# Nanobody design against a PPC domain-containing protein

The target is a PPC domain-containing protein from the Parcubacteria group.

Target sequence: MQVIASHGNQFVFNLARGEELFETLLSWCKENNIAGATLTGLGAADELELAYYHLPTQTYERHQINEEVEILSLNGNLGTLKGEKMLHIHGVFGKRDLSTFGGHLFRLRVSGACEIHLTVLPAPLNRSFDEKTGLNLLCRM

Starting nanobody, numbered sequentially rather than by an antibody scheme: DVQLQASGGGSVQAGGSLRLSCVASQNISYFVALGWYRQVPGSQRERVALIYGDNTVYAGSVEGRFTISRDNAKNSIYLQMNNLKPEDSAVYYCRAQYIDEYWGQGTQVTVSS

All structures and outcomes here are computed predictions, and none has been tested experimentally.

1. The first candidate carries S29D in the nanobody's CDR1, where the serine's backbone hydrogen-bonds to target K82. It ranks better than the starting design and becomes the current lead. D29 keeps the backbone bond, while over in CDR3, Q97 loses its packing against target F129. A negative charge near a lysine may be favorable, but no salt bridge appears, so the contacts do not really explain the gain.

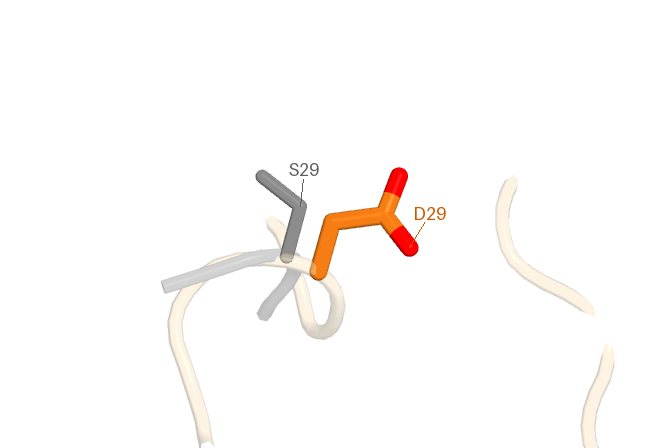
S29D, with the old side chain in gray and the new one in orange; target residues, blue in these close-ups, are too distant to be drawn here. Throughout, dashed lines are the polar contacts of just the one model drawn; the text counts only contacts that most of the models share.

2. V32A shortens a CDR1 side chain that packs against L81, K82 and F129 of the target. The candidate ranks worse than the current lead. Alanine only grazes target K82, F129 and N136, and although binder Q97 regains its contact with F129, that does not make up the difference. The valine's methyl groups probably fill a nonpolar space that alanine leaves partly empty.

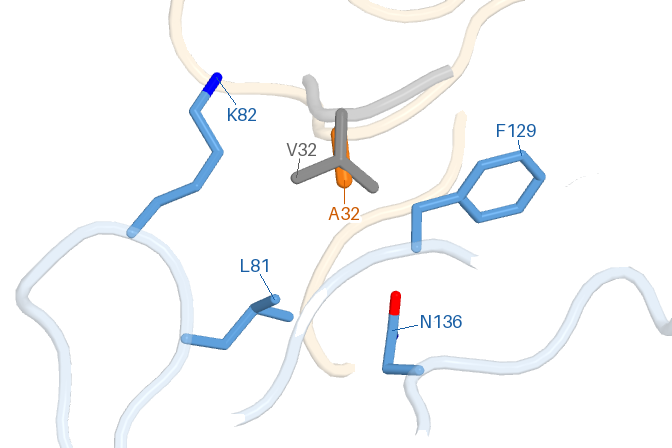
V32A with target L81, K82, F129 and N136.

3. Q97L/D100N changes two CDR3 residues. Q97 hydrogen-bonds to the backbone of target G134, while D100 forms a salt bridge with target R62 and packs against F106. The ranking is essentially unchanged, and the current lead stays. L97 trades the hydrogen bond for packing on F129, N100 makes no steady contact, and binder R95 loses its bond to the backbone of target Q58. New hydrophobic packing may offset the lost polar contacts, or those contacts may simply count for little.

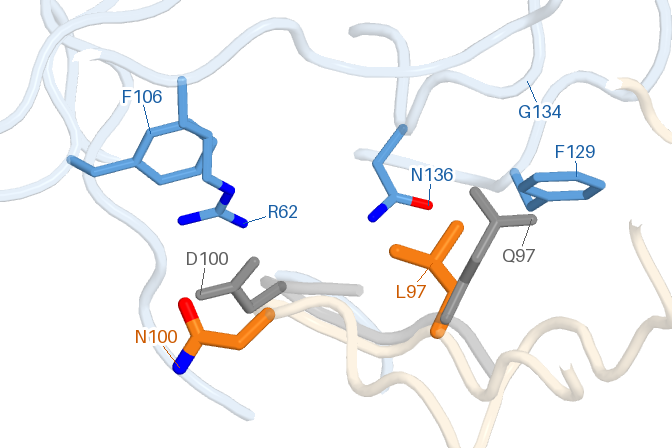
Q97L/D100N with target R62, F106, F129, G134 and N136.

4. Y30S/V32S/D100S puts serine at three positions. Y30 in CDR1 only brushes target K82, V32 sits against L81, K82 and F129, and D100 engages R62 and F106. By the model, this candidate is less likely to bind. S30 remains peripheral, S32 touches F129 and hydrogen-bonds to target N136, and S100 keeps only a hydrogen bond to R62. Binder Q97 picks up F129, but Y98 in CDR3 loses its hold on target L81 and K82. The new hydrogen bonds seem a poor exchange for packing and a salt bridge, though no one mutation can be blamed.

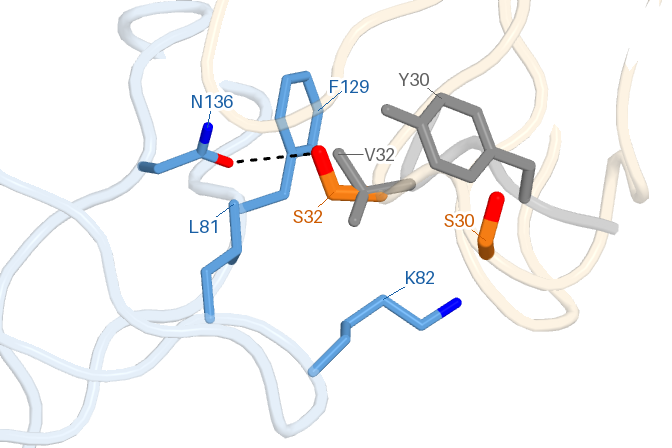
V32S and Y30S with target L81, K82, F129 and N136.

5. Next comes F31N/Y98S/D100E. F31 in CDR1 bonds to target K82 through its backbone, and D100 pairs with R62. Y98 packs on target L81, K82 and E84, hydrogen-bonds to the L81 backbone, and uses its own backbone to bond to N136. The candidate ranks far worse, and the model cannot place it on the target with confidence. Losing the broad surface of Y98 is a plausible cause, but removing the F31 ring or lengthening the acid could also contribute.

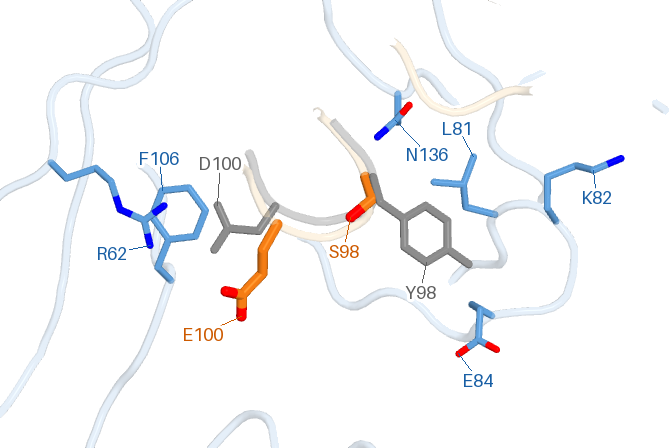
Y98S and D100E with target R62, L81, K82, E84, F106 and N136.

6. V32W, on its own, replaces the valine lying against target L81, K82 and F129 with the largest aromatic side chain. Binding is predicted to be much less likely, and no reliable pose emerges. The indole is probably too big for the space. Taken with V32A, this suggests a site that wants filling but has little room to spare.

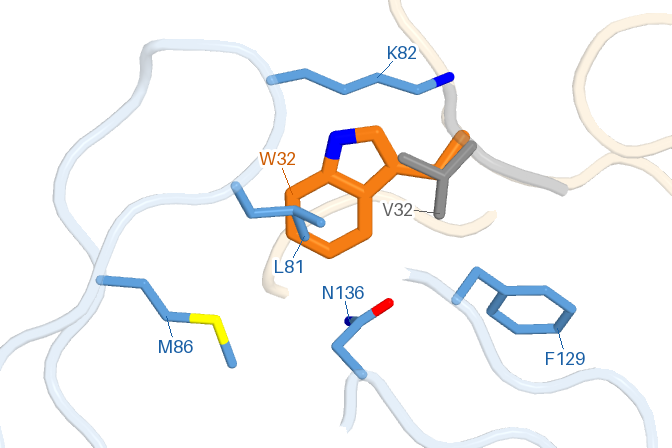
V32W with target L81, K82, M86, F129 and N136.

7. V32L/Y98S alters two binder residues that both pack on target L81 and K82, with V32 also reaching F129 and Y98 reaching E84 and N136. This candidate ranks far below the current lead and has no dependable binding geometry. Leucine is longer than valine and branches farther out, so it may fit poorly, while serine gives up the ring at 98. Y98S has now appeared in two heavy losses, but never alone.

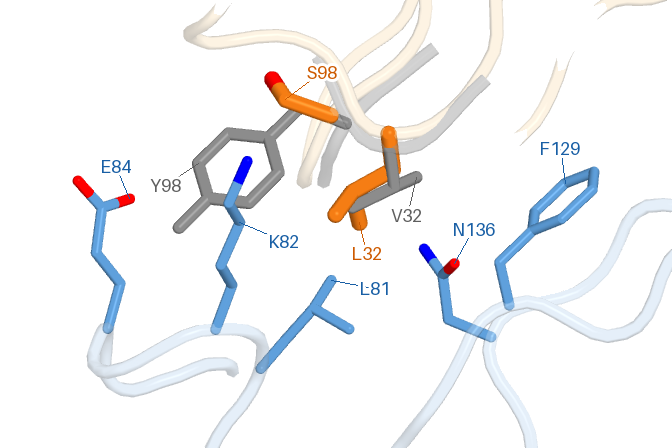
V32L/Y98S with target L81, K82, E84, F129 and N136.

8. In A33Y/R95N, the CDR1 alanine that rests on target F129 becomes tyrosine, and the CDR3 arginine that bonds to the backbone of target Q58 becomes asparagine. The model finds it far less likely to bind and leaves its placement uncertain. Where a methyl group already touches the target, a tyrosine ring may well collide. Asparagine is also probably too short to reproduce the arginine's bond.

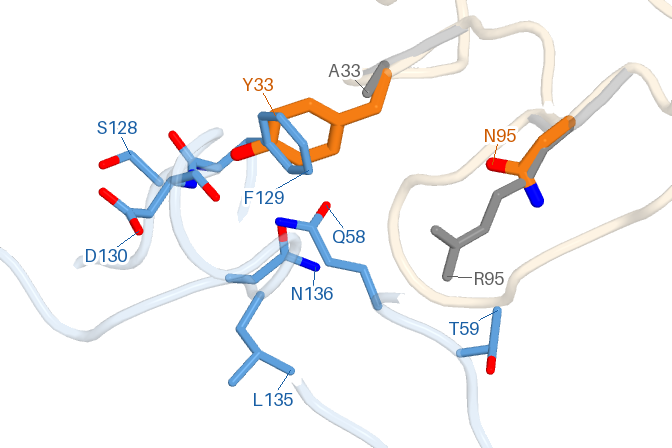
A33Y/R95N laid onto the current lead's pose, with target Q58, T59, S128, F129, D130, L135 and N136.

9. A33Y/L50K pairs the same tyrosine with a mutation in CDR2, where L50, like A33, packs against target F129. The ranking drops steeply, with no convincing complex. The shared A33Y is a suspect, but putting a charged lysine against a phenylalanine in place of leucine could be costly in itself.

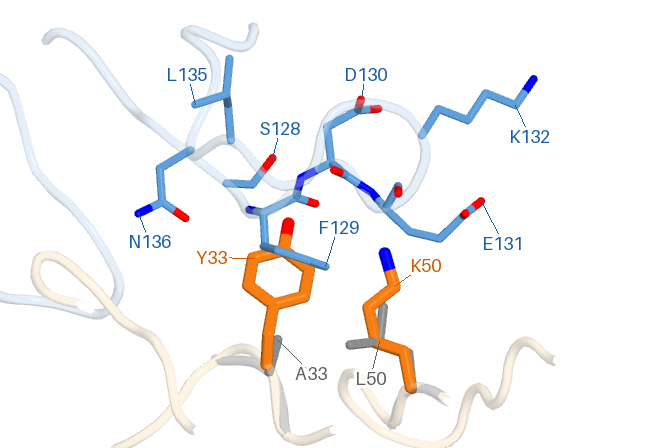
A33Y/L50K superposed on the current lead's pose, with target S128, F129, D130, E131, K132, L135 and N136.

10. Y52A/R95S/Q97L spans CDR2 and CDR3. Y52 lies against target F129 and E131, while R95 and Q97 hydrogen-bond to the target backbone at Q58 and G134, respectively. The result ranks far worse, and its pose is unresolved. Q97L was tolerated in candidate 3, which points toward the other two mutations. Both cut away most of a long side chain and probably leave gaps in the interface.

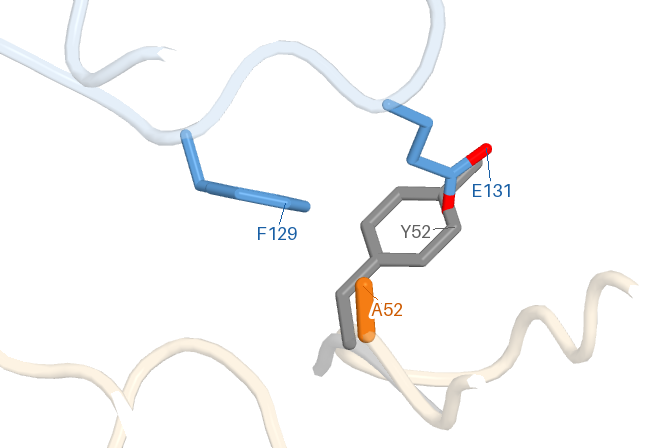
Y52A with target F129 and E131.

11. V32Q/Y52N/E101Y makes V32 and Y52, both packed on target F129, polar amides. It also replaces E101 in CDR3, which forms a salt bridge with target R62. By the model, binding becomes far less likely, and there is no trustworthy pose to inspect. Poorer nonpolar cover for F129 and a lost charge pair are both reasonable explanations, and this candidate cannot separate them.

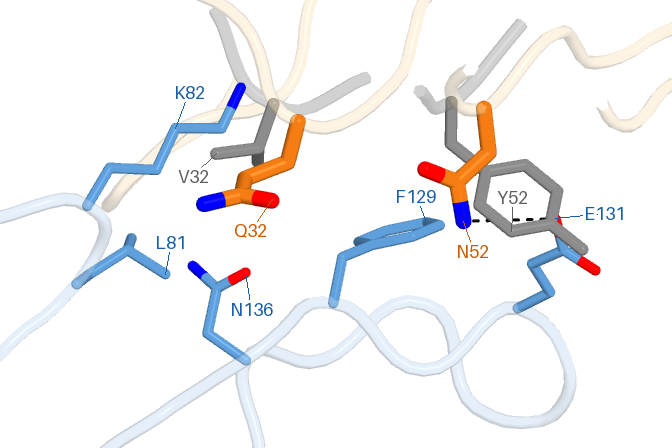
V32Q and Y52N with target L81, K82, F129, E131 and N136.

12. Y30R/N55K/I99V makes one mutation in each CDR. Y30 lightly touches target K82, N55 has no steady target contact, and I99 packs on target M86. The candidate ranks better and takes over as the current lead, retaining D29. R30 still only skims K82, K55 makes no steady contact, and V99 keeps M86. Binder Y98 actually loses its hydrogen bond to L81 and its packing on K82. The contacts do not account for the improvement, which might reflect the added positive charge or the smaller residue at 99.

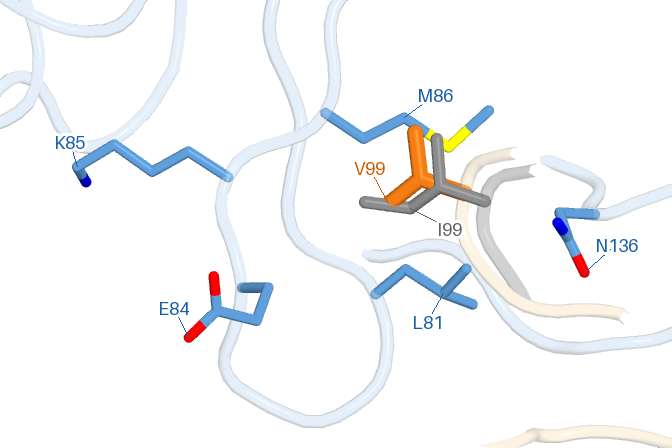
I99V with target L81, E84, K85, M86 and N136.

13. V32Y/Y98F/D100M enlarges the valine beside target L81, K82 and F129 and removes the acid paired with R62. It also takes the hydroxyl from Y98, which now packs on target L81 and E84 and keeps its backbone bond to N136. This combination ranks far worse than the new lead and cannot be placed reliably. Crowding at 32 would fit the V32W result, although the other mutations may share responsibility.

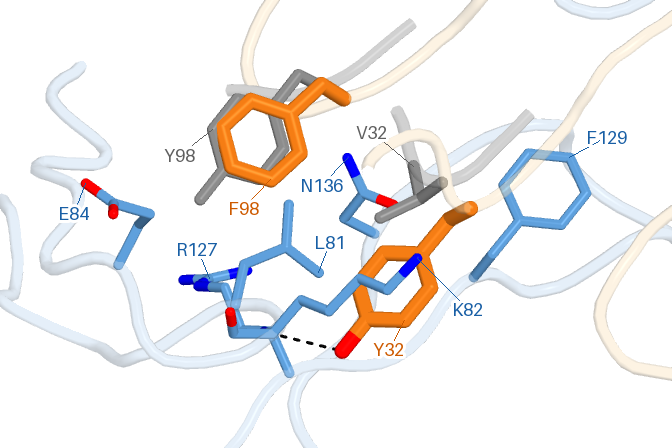
V32Y and Y98F with target L81, K82, E84, R127, F129 and N136.

14. D29Y/Y98Q replaces the aspartate whose backbone bonds to target K82 and the tyrosine lying on L81 and E84. The model rates it less likely to bind. Yet Y29 keeps the backbone bond, Q98 retains the tyrosine's contacts and adds a hydrogen bond to the L81 backbone, and binder R30 gains a salt bridge with target E84. More contacts evidently need not mean a better ranking. The cost may lie in undoing the favorable aspartate at 29 or in losing the ring at 98.

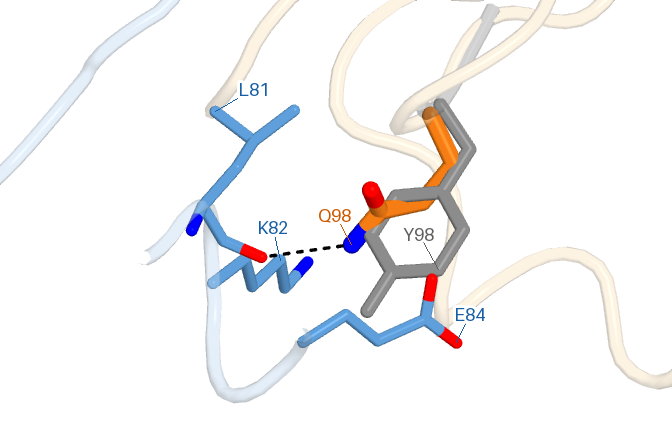
Y98Q with target L81, K82 and E84.

15. F31W/L50F/Y52L keeps three positions largely hydrophobic while changing their shapes. F31 makes a backbone bond to target K82, L50 packs on F129, and Y52 covers F129 and E131. The candidate falls far behind in the ranking, without a well-defined pose. Exchanging aliphatic and aromatic side chains at 50 and 52 may spoil the fit around F129, or the larger W31 may disturb CDR1.

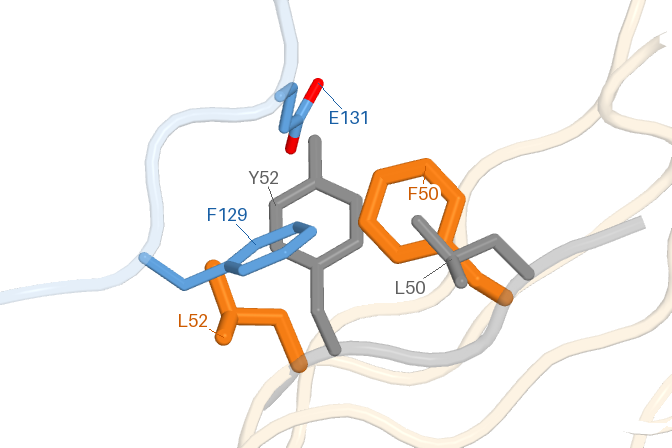
Y52L and L50F with target F129 and E131.

16. V32F/D100N again changes the valine against target L81, K82 and F129, together with the aspartate that contacts R62 and F106. It is much less likely to bind, by the model, which settles on no clear arrangement. Because D100N was tolerated alongside Q97L in an earlier lead, the phenylalanine is the likelier cause, consistent with the other aromatic residues tried at 32.

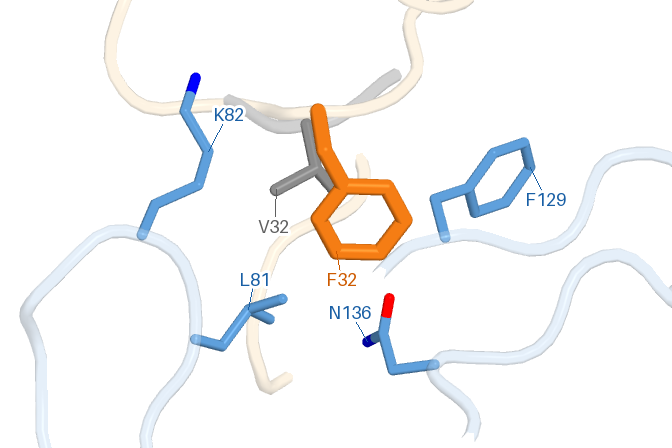
V32F with target L81, K82, F129 and N136.

17. Y98F/V99T changes neighboring CDR3 residues. Y98 packs on target L81 and E84 and bonds to N136 through its backbone, while V99 rests on target M86. The candidate ranks better and becomes the current lead. F98 keeps the tyrosine's contacts and restores packing against K82, and T99, shaped much like valine, stays on M86. Without a hydroxyl, the ring may settle more comfortably against the nonpolar parts of L81 and K82, though the credit belongs to the pair. The result also suggests that Y98F was not the main problem in candidate 13.

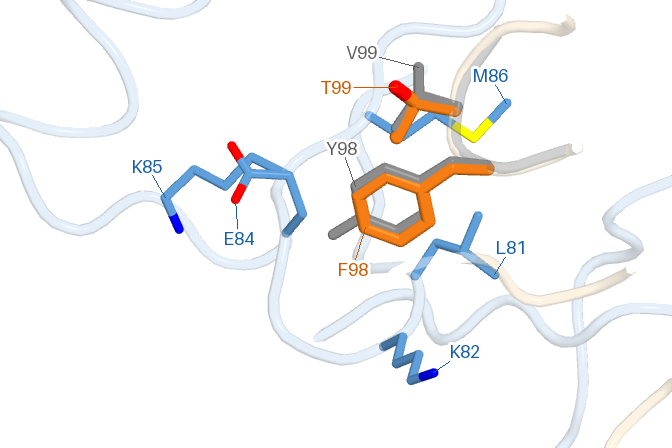
Y98F/V99T with target L81, K82, E84, K85 and M86.

Candidate 17 is the best design overall. It carries S29D/Y30R/N55K/Y98F/I99T, ranks far better than the starting nanobody, and has a confidently predicted interface.

Final sequence: DVQLQASGGGSVQAGGSLRLSCVASQNIDRFVALGWYRQVPGSQRERVALIYGDKTVYAGSVEGRFTISRDNAKNSIYLQMNNLKPEDSAVYYCRAQFTDEYWGQGTQVTVSS

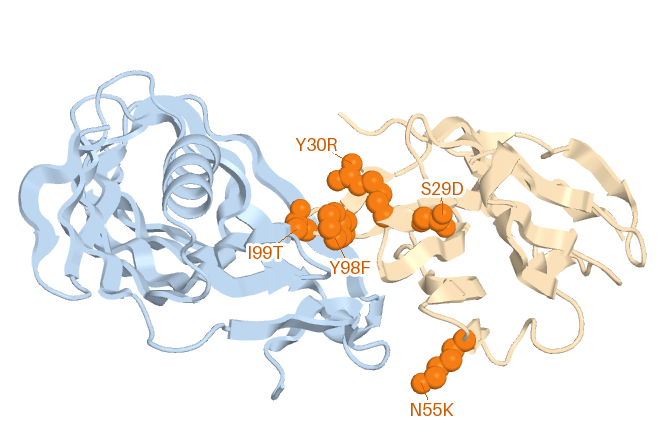
The final complex, with the target in pale blue, the nanobody in pale orange and the side chains that differ from the start as orange spheres.

The predictions favor a binder that fits closely around target F129 and the L81/K82 patch. Binder V32 touches both and has the clearest preference, for a compact, branched, nonpolar side chain: alanine and tryptophan each rank worse alone, and every combination that replaces it also loses. A small A33, an aliphatic L50 and an aromatic Y52 complete the packing on F129, although these were only changed in combinations. At 98 the predictions lean toward a ring against target L81, K82 and E84, with phenylalanine in the best design. At 99, a small branched residue such as valine or threonine suffices against target M86.

Polar contacts surround this packing. Binder D100 and E101 pair with target R62, framework R47 pairs with target E131 and bonds to Q58, and binder R95 and Q97 bond to the target backbone at Q58 and G134. Keeping these is the cautious choice, though Q97L/D100N shows some latitude. Framework Y37, Q44 and W103 pack on target T57 and T59 and, like R47, were never varied. At the edge, the predictions favor aspartate at binder position 29 and accept basic residues at 30 and 55. The changes to avoid are extra bulk at 32 or 33, polar or charged replacements for the nonpolar packing on F129, and cutting the large side chains at 52, 95 or 98 down to small ones.